# Mutating a nanobody against a Hexamita inflata peptidylprolyl isomerase

The target is a peptidylprolyl isomerase from Hexamita inflata.

Target sequence: MNIEKKILRPGDGQHFPLRGQTITIHYTGAFTNKTVFDSSRHRNQVYRFRLGLDQTIKAFDIFYQMSLREHVVIKVPWQLAYGELGLPNVVPPKTDVMFDLELLKID

Starting nanobody sequence: EVQLVESGGGLVQAGGSLRLFCAASGFSVSGSTIAWLRQAPGKRREWVALIKYNGNTYYADSVKDRFTISRDNAKNTVSLQMNSLKPEDTAIYFCARWRGAIFRLWGQGTQVTVSS

The two are predicted to dock like this:
């Protein structure tokens, strides 16, 4: 079970976030038919969180493999996203998803 | 510090009622999506009820018409009223905050035990 990653814009190749660091990101989540179910960009609000504290879905561990300013699209099997449970009225059970991710800042 | 703390769990007889509370600190429950989930011994965690940032509520089929989720913005709490309880409702109940579809914060859980 692997996440497929496609780089849209390479990062700096030098600054990678570590466990416990706070990162600032933009994200857009979509179904495989490209219908968007959530987007930080649509709300004009970046998101900040600490890596490694179980504050996000498991697939967001991909940020450990991204350098500053990297912009990617990932295809995520449902087991690494919302699982058998899904997210009520947002993501159905056992649904593969895609994320457009941008790493904006590492503190 | 951002926290969720569950309370109100306990032992209750089948057919009885219990009210759970989720107290938030460090953020406002107004404009937040908060869910209740539960995990019974030997089973996977399942969602129970959810109240979205806009006030809309949703329930798992197994608890529909018996459980009610509500938000008290003045007290900064979300509650789960559980009526007509069954032994199958026995579980540790967790509240969780979602910010968008991605970010979540968990409470520590509160035990509910329904005796036959």

All structures and outcomes here are computed predictions, and none has been tested experimentally.

1. With p.Asn54Ser in the binder's CDR2, predicted binding is essentially unchanged. Neither asparagine nor serine keeps a contact with the target, which probably explains why the exchange matters so little. The starting nanobody remains the parent sequence, the best design so far, on which each new design is built and against which it is judged.

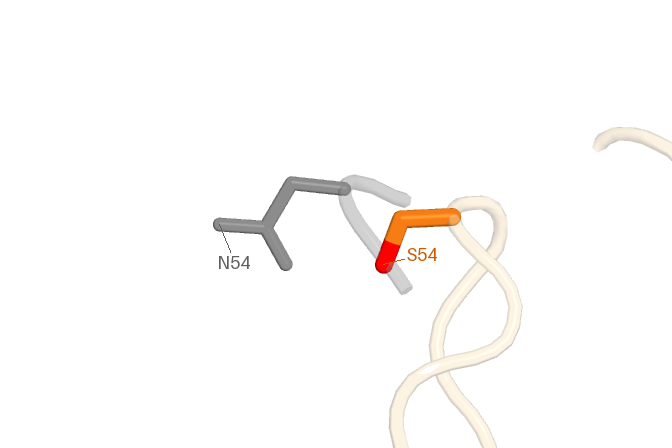
Close-up of p.Asn54Ser, with the old side chain gray and the new one orange; target residues are blue in close-ups, but none is near enough to appear here. Dashes in these pictures mark polar contacts in a single prediction; only those that persist from model to model count as bonds in the text.

2. The CDR3 mutations p.Arg99Asn and p.Arg104Asp rank lower and are dropped. Binder Arg99 has no lasting partner, but Arg104 hydrogen-bonds to the backbones of target Gln55 and Thr56. The mutant cannot be placed reliably on the target. Charge reversal at position 104 is a plausible cause, although the two mutations cannot be judged separately.

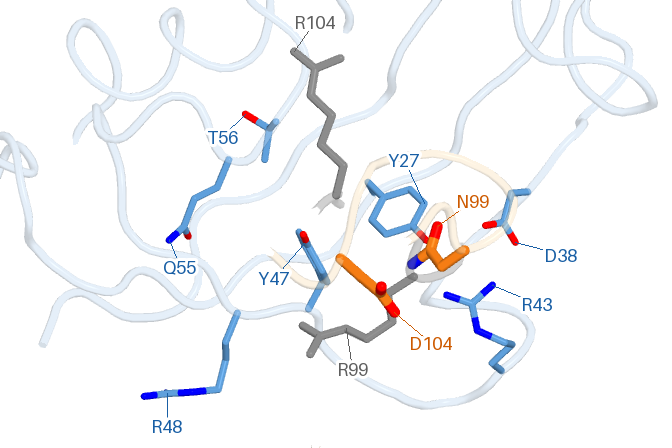
The p.Arg99Asn and p.Arg104Asp sites, with target residues including Arg43, Gln55 and Thr56.

3. The CDR2 mutation p.Tyr58Phe ranks about level with the parent sequence and is not kept. Binder Tyr58 only grazes target Asn89, whereas phenylalanine rests against both Pro88 and Asn89. The mutation removes a hydroxyl and preserves the ring, so the hydroxyl appears to contribute little in this parent sequence.

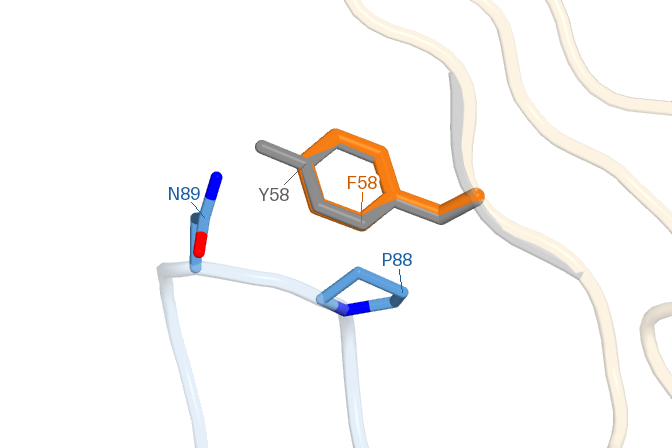
The p.Tyr58Phe site beside target Pro88 and Asn89, with the old binder overlaid on the new pose.

4. Together, p.Ala101Thr and p.Ile102Glu in CDR3 are expected to hurt, so the parent sequence stands. Binder Ala101 lies against target Phe37 and Asp38, and its backbone hydrogen-bonds to Asp38 and Tyr82. Binder Ile102 sits among target Tyr27, Thr56, Phe60 and Phe99. No dependable pose emerges for the mutant. Burying a carboxylate in this largely aromatic pocket is probably costly, and the branched threonine may add crowding.

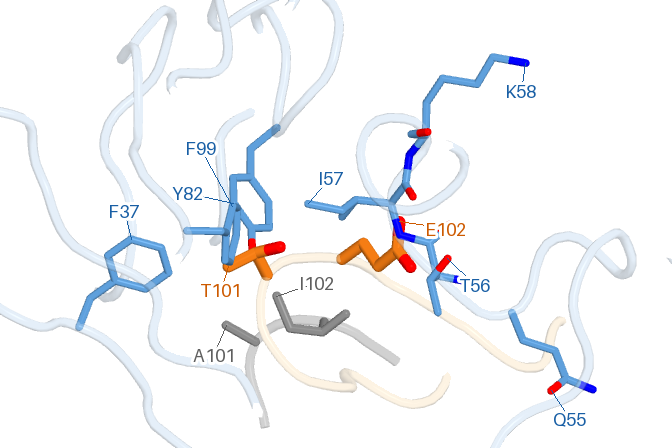
The p.Ala101Thr and p.Ile102Glu variant overlaid on the earlier pose, near target Phe37, Thr56, Tyr82 and Phe99.

5. Combining p.Lys52Asp in CDR2 with p.Phe103Arg in CDR3 improves predicted binding, and this design becomes the parent sequence. Binder Lys52 has no stable contact, while Asp52 hydrogen-bonds to target Asn89, whose amide is a suitable partner for a carboxylate. Binder Phe103 touches target Tyr47, Phe49 and Thr56, of which Arg103 retains only Tyr47. Nearby, binder Ile102 trades target Thr56 for Tyr47 and gains a backbone hydrogen bond with Ile57. The bond to Asn89 is an attractive explanation, but neither mutation is tested alone.

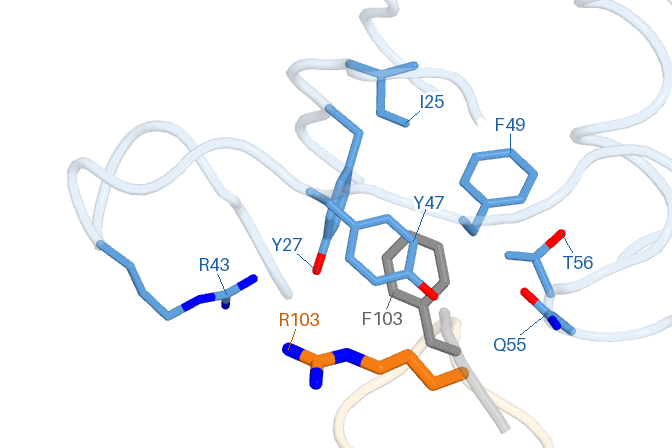
The p.Phe103Arg site, with target residues including Tyr47, Phe49 and Thr56.

6. The calculation favors p.Ser32Ala in CDR1, and the mutation is carried forward. Neither residue holds a contact with the target, although binder Arg104 now leans on target Thr56. The contacts do not clearly explain the gain.

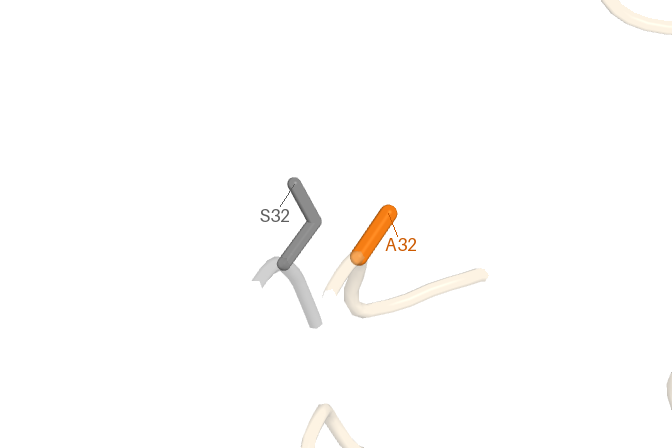
The p.Ser32Ala site, with no target residue close enough to draw.

7. A design carrying p.Arg99Gln and p.Arg104Asp in CDR3 is expected to be a weaker binder and is set aside. Binder Gln99 gains a contact with target Arg43, but Asp104 loses the arginine's hold on target Gln55 and Thr56. The pose shifts, and binder Ile102 loses target Ile57 and Phe60. In the binder's framework, Gln39 and Arg44 now engage target Asp54, yet this does not compensate. Both designs containing Asp104 rank lower, which casts suspicion on it, though both also alter position 99.

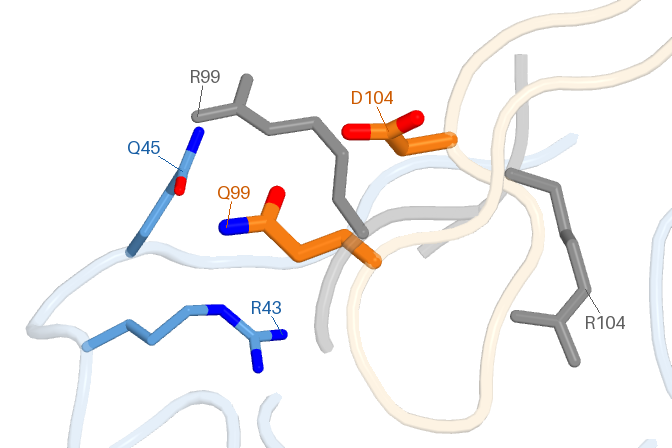
The p.Arg99Gln and p.Arg104Asp sites with target Arg43 and Gln45, the old binder overlaid on the new pose.

8. The CDR3 pair p.Ile102Met and p.Arg103Phe ranks higher and gives the next parent sequence, with the original phenylalanine restored. Binder Met102 keeps isoleucine's contacts with target Tyr27, Tyr47, Phe60 and Phe99 but gives up Ile57. Its flexible, sulfur-containing side chain may fit well among these rings. Where binder Arg103 rests against target Tyr47, Phe103 bonds to it through the backbone. The pose shifts: binder Arg104 leaves target Gln55 and Thr56, binder Gln39 hydrogen-bonds to target Asp54, and binder Arg44 forms a salt bridge with Asp54 and a hydrogen bond to the Thr56 backbone. Design 7 has those framework contacts too, so they do not guarantee a gain, and the credit here belongs to the pair of mutations.

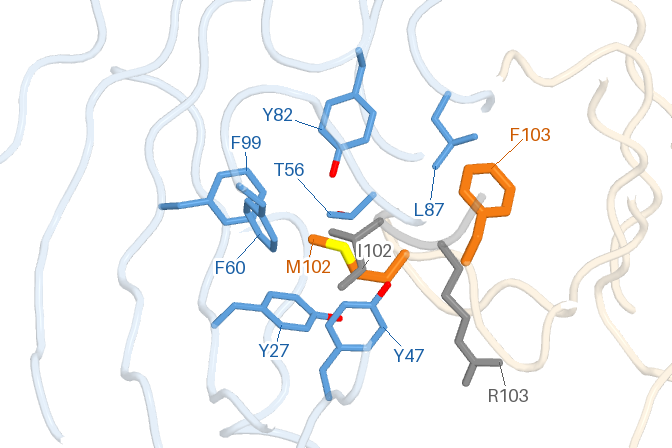
The p.Ile102Met and p.Arg103Phe sites, with target residues including Tyr27, Tyr47, Phe60 and Phe99.

9. With p.Gly100Ile in CDR3, predicted binding is sharply reduced, and glycine stays. Binder Gly100 brushes target Asp38, Leu87 and Val90, while the mutant has no trustworthy placement. There may be no room for a side chain here, or the loop may need backbone angles that only glycine adopts easily.

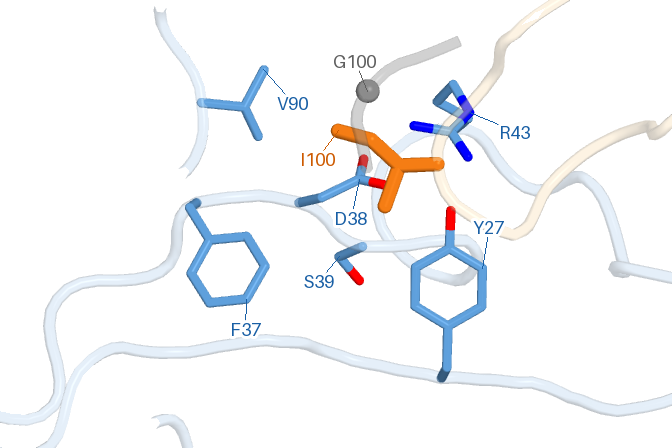
The p.Gly100Ile variant overlaid on the earlier pose, near target Asp38, Arg43 and Val90.

10. The CDR3 mutation p.Phe103Leu ranks far lower and is discarded. Both residues make a backbone hydrogen bond to target Tyr47, so the contacts leave the drop unexplained. Hydrophobic character alone seems insufficient at this position.

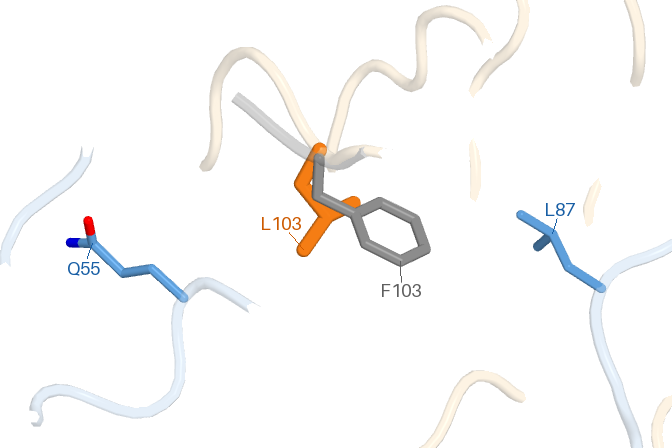
The p.Phe103Leu site with target Gln55 and Leu87.

11. Also in CDR3, p.Ala101Phe is strongly disfavored by the calculation, and alanine is retained. Binder Ala101 nestles against target Phe37, Asp38 and Tyr82, with its backbone bonded to the latter two. The phenylalanine design has no reliable pose. A site that holds the backbone this close probably accommodates a methyl group but not a ring.

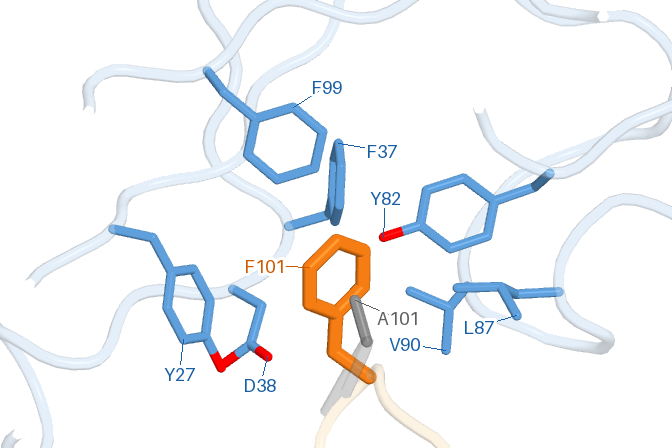
The p.Ala101Phe site, with target residues including Phe37, Asp38 and Tyr82.

12. The neighboring CDR3 mutations p.Gly100Met and p.Ala101Val are expected to hurt greatly, and neither is kept. In the parent sequence, both small residues lie beside target Asp38, where Ala101 anchors the backbone. Once they are enlarged, the binder's placement becomes uncertain. Their effects cannot be separated, but the result agrees with designs 9 and 11 in suggesting a tight fit.

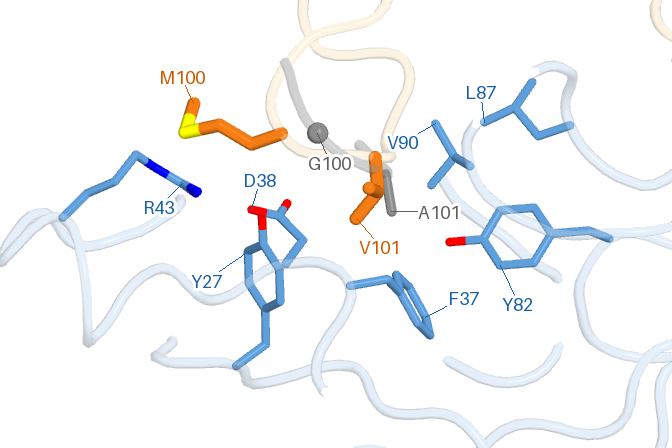
The p.Gly100Met and p.Ala101Val sites, with target residues including Phe37, Asp38, Tyr82 and Val90.

13. Pairing p.Tyr58Ile in CDR2 with p.Met102Leu in CDR3 greatly reduces predicted binding, leaving the parent sequence in place. By now, binder Tyr58 lies against target Pro88 and hydrogen-bonds to Asn89, while binder Met102 occupies the aromatic pocket. The calculation cannot settle on a pose for the mutant. Loss of the tyrosine, a poorer fit of leucine in the pocket, or both could be responsible.

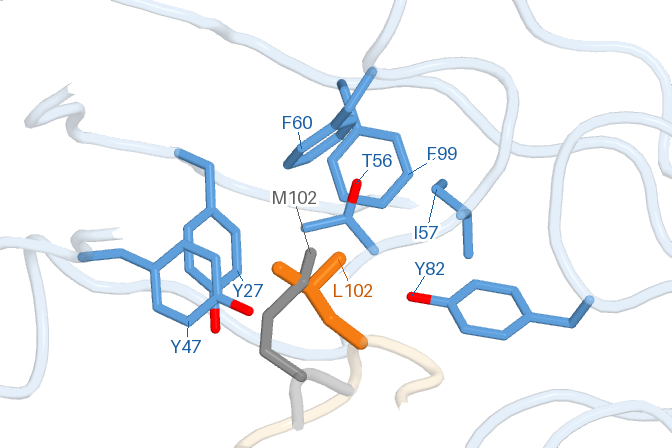
The p.Met102Leu site, with target residues including Tyr27, Tyr47, Phe60 and Phe99.

14. The design with p.Trp98Ala in CDR3 is expected to be a stronger binder and becomes the parent sequence. Binder Trp98 touches target Leu87, whereas alanine has no lasting contact, and binder Arg99 also releases target Arg43 and Gln45. In exchange, binder Arg44 and Arg45 make new contacts with target Asp54, and binder Asp52 regains its hydrogen bond to target Asn89. Removing the bulky indole may let the surrounding interface seat better.

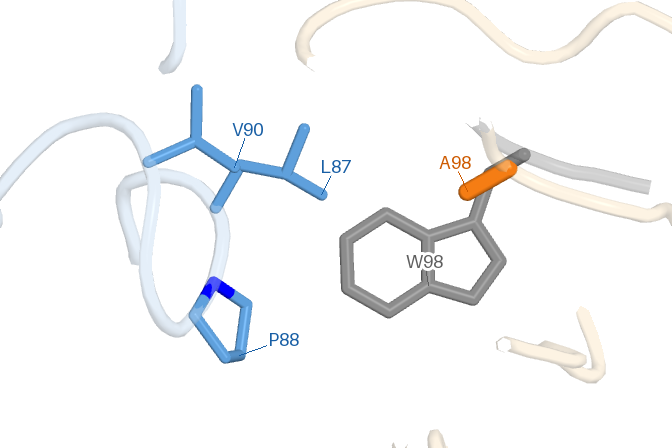
The p.Trp98Ala site with target Leu87, Pro88 and Val90.

15. With p.Leu50Ala in CDR2 and p.Gly100Asp in CDR3, the design ranks far lower and is dropped. Binder Leu50 rests on target Pro88, and binder Gly100 skims target Asp38, Arg43, Leu87 and Val90. The mutant's pose is unresolved. Alanine may be too short to reach the proline, while aspartate would bring bulk and negative charge close to target Asp38.

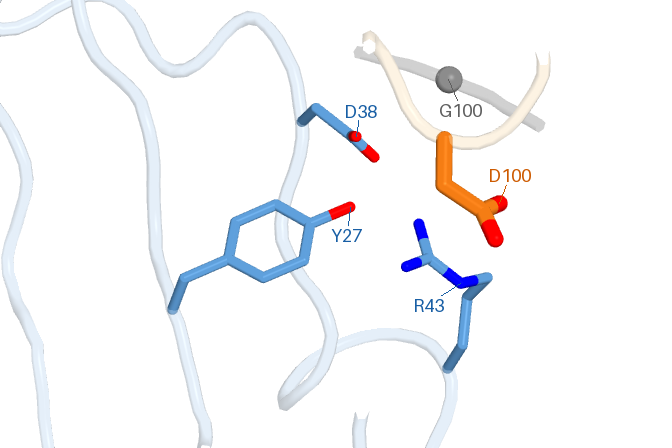
The p.Gly100Asp site with target Tyr27, Asp38 and Arg43.

16. The combination of p.Tyr58Phe in CDR2 and p.Phe103Lys in CDR3 is heavily disfavored by the calculation and is not adopted. Binder Tyr58 contacts target Pro88 and Asn89, and binder Phe103 now touches target Leu87 as well as bonding to Tyr47. The mutant cannot be positioned with confidence. Design 3 might seem to put the blame on lysine, but Tyr58 has since acquired a hydrogen bond, so either mutation could matter.

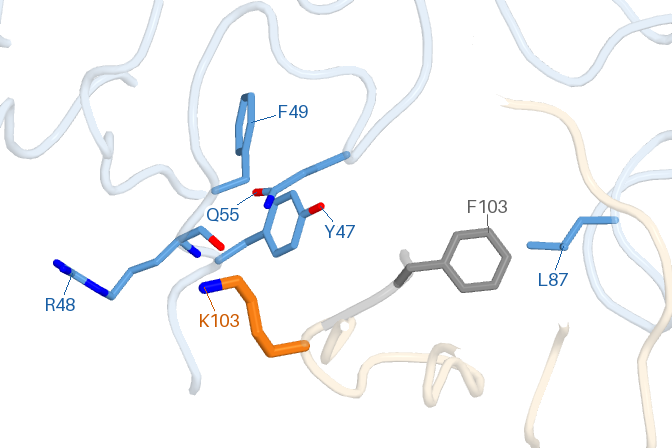
The p.Phe103Lys site, with the variant overlaid on the earlier pose near target Tyr47, Gln55 and Leu87.

17. Predicted binding after p.Tyr58Asp in CDR2 is much reduced, so tyrosine stays. Binder Asp58 still touches target Pro88 but lacks tyrosine's hydrogen bond to Asn89. Binder Asp52 loses its own bond to that residue, and binder Arg44 and Arg45 lose their recently gained contacts with target Asp54. A short, charged side chain is probably a poor substitute for a ring against proline.

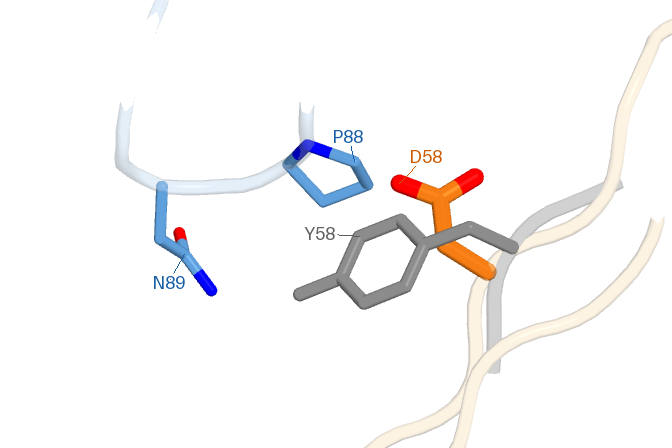
The p.Tyr58Asp site with target Pro88 and Asn89.

18. At the same position, p.Tyr58Leu is expected to give a much weaker binder and is not kept. Leucine retains the contact with target Pro88 but has no side-chain group to hydrogen-bond with Asn89. Since neither a charged nor an aliphatic replacement serves, the site probably depends on tyrosine's ring, its hydroxyl, or both.

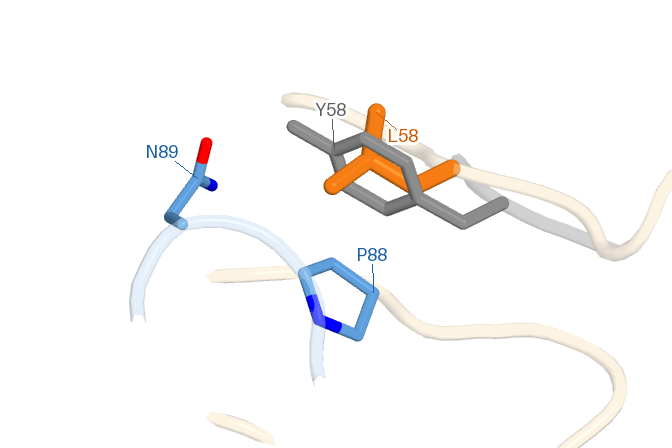
The p.Tyr58Leu site with target Pro88 and Asn89.

The best design overall is design 14, which ranks far higher than the starting nanobody and has a confidently predicted interface. It carries p.Ser32Ala, p.Lys52Asp, p.Trp98Ala and p.Ile102Met, numbered sequentially along the chain and not by an antibody scheme.

Final nanobody sequence: EVQLVESGGGLVQAGGSLRLFCAASGFSVSGATIAWLRQAPGKRREWVALIDYNGNTYYADSVKDRFTISRDNAKNTVSLQMNSLKPEDTAIYFCARARGAMFRLWGQGTQVTVSS

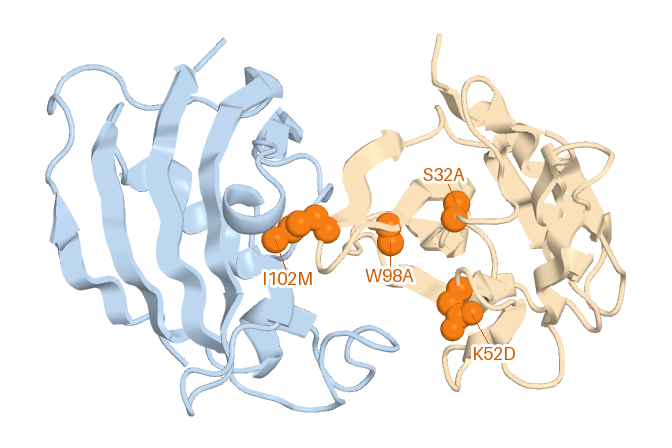
The whole final complex, with the target pale blue, the binder pale orange and the side chains that differ from the start as orange spheres.

Against this target, the predictions favor a CDR3 that combines small residues with a hydrophobic anchor. Binder Gly100 and Ala101 fit close to target Asp38, with the alanine backbone bonded to Asp38 and Tyr82. Binder Met102 sits among target Tyr27, Tyr47, Phe60 and Phe99. At binder position 103, phenylalanine is strongly preferred to leucine, although arginine is tolerated in an earlier pose. Binder Arg104 ends up against target Tyr47, with hydrogen bonds to Tyr27 and the Val46 backbone. Alanine is favored at binder positions 32 and 98, apparently for indirect reasons.

Beyond CDR3, the predictions favor covering target Pro88 with aromatic and aliphatic side chains, supplied by binder Trp47, Leu50 and Tyr58, while binder Asp52 and Tyr58 hydrogen-bond to target Asn89. Target Asp54 is met by the polar and positive framework residues Gln39, Arg44 and Arg45, though no mutation tests them directly.

The predictions most clearly disfavor bulky residues at binder positions 100 and 101, leucine at 103, and aspartate or leucine at 58. Acidic residues at binder positions 100, 102 and 104 also look best avoided, although that evidence comes only from paired mutations.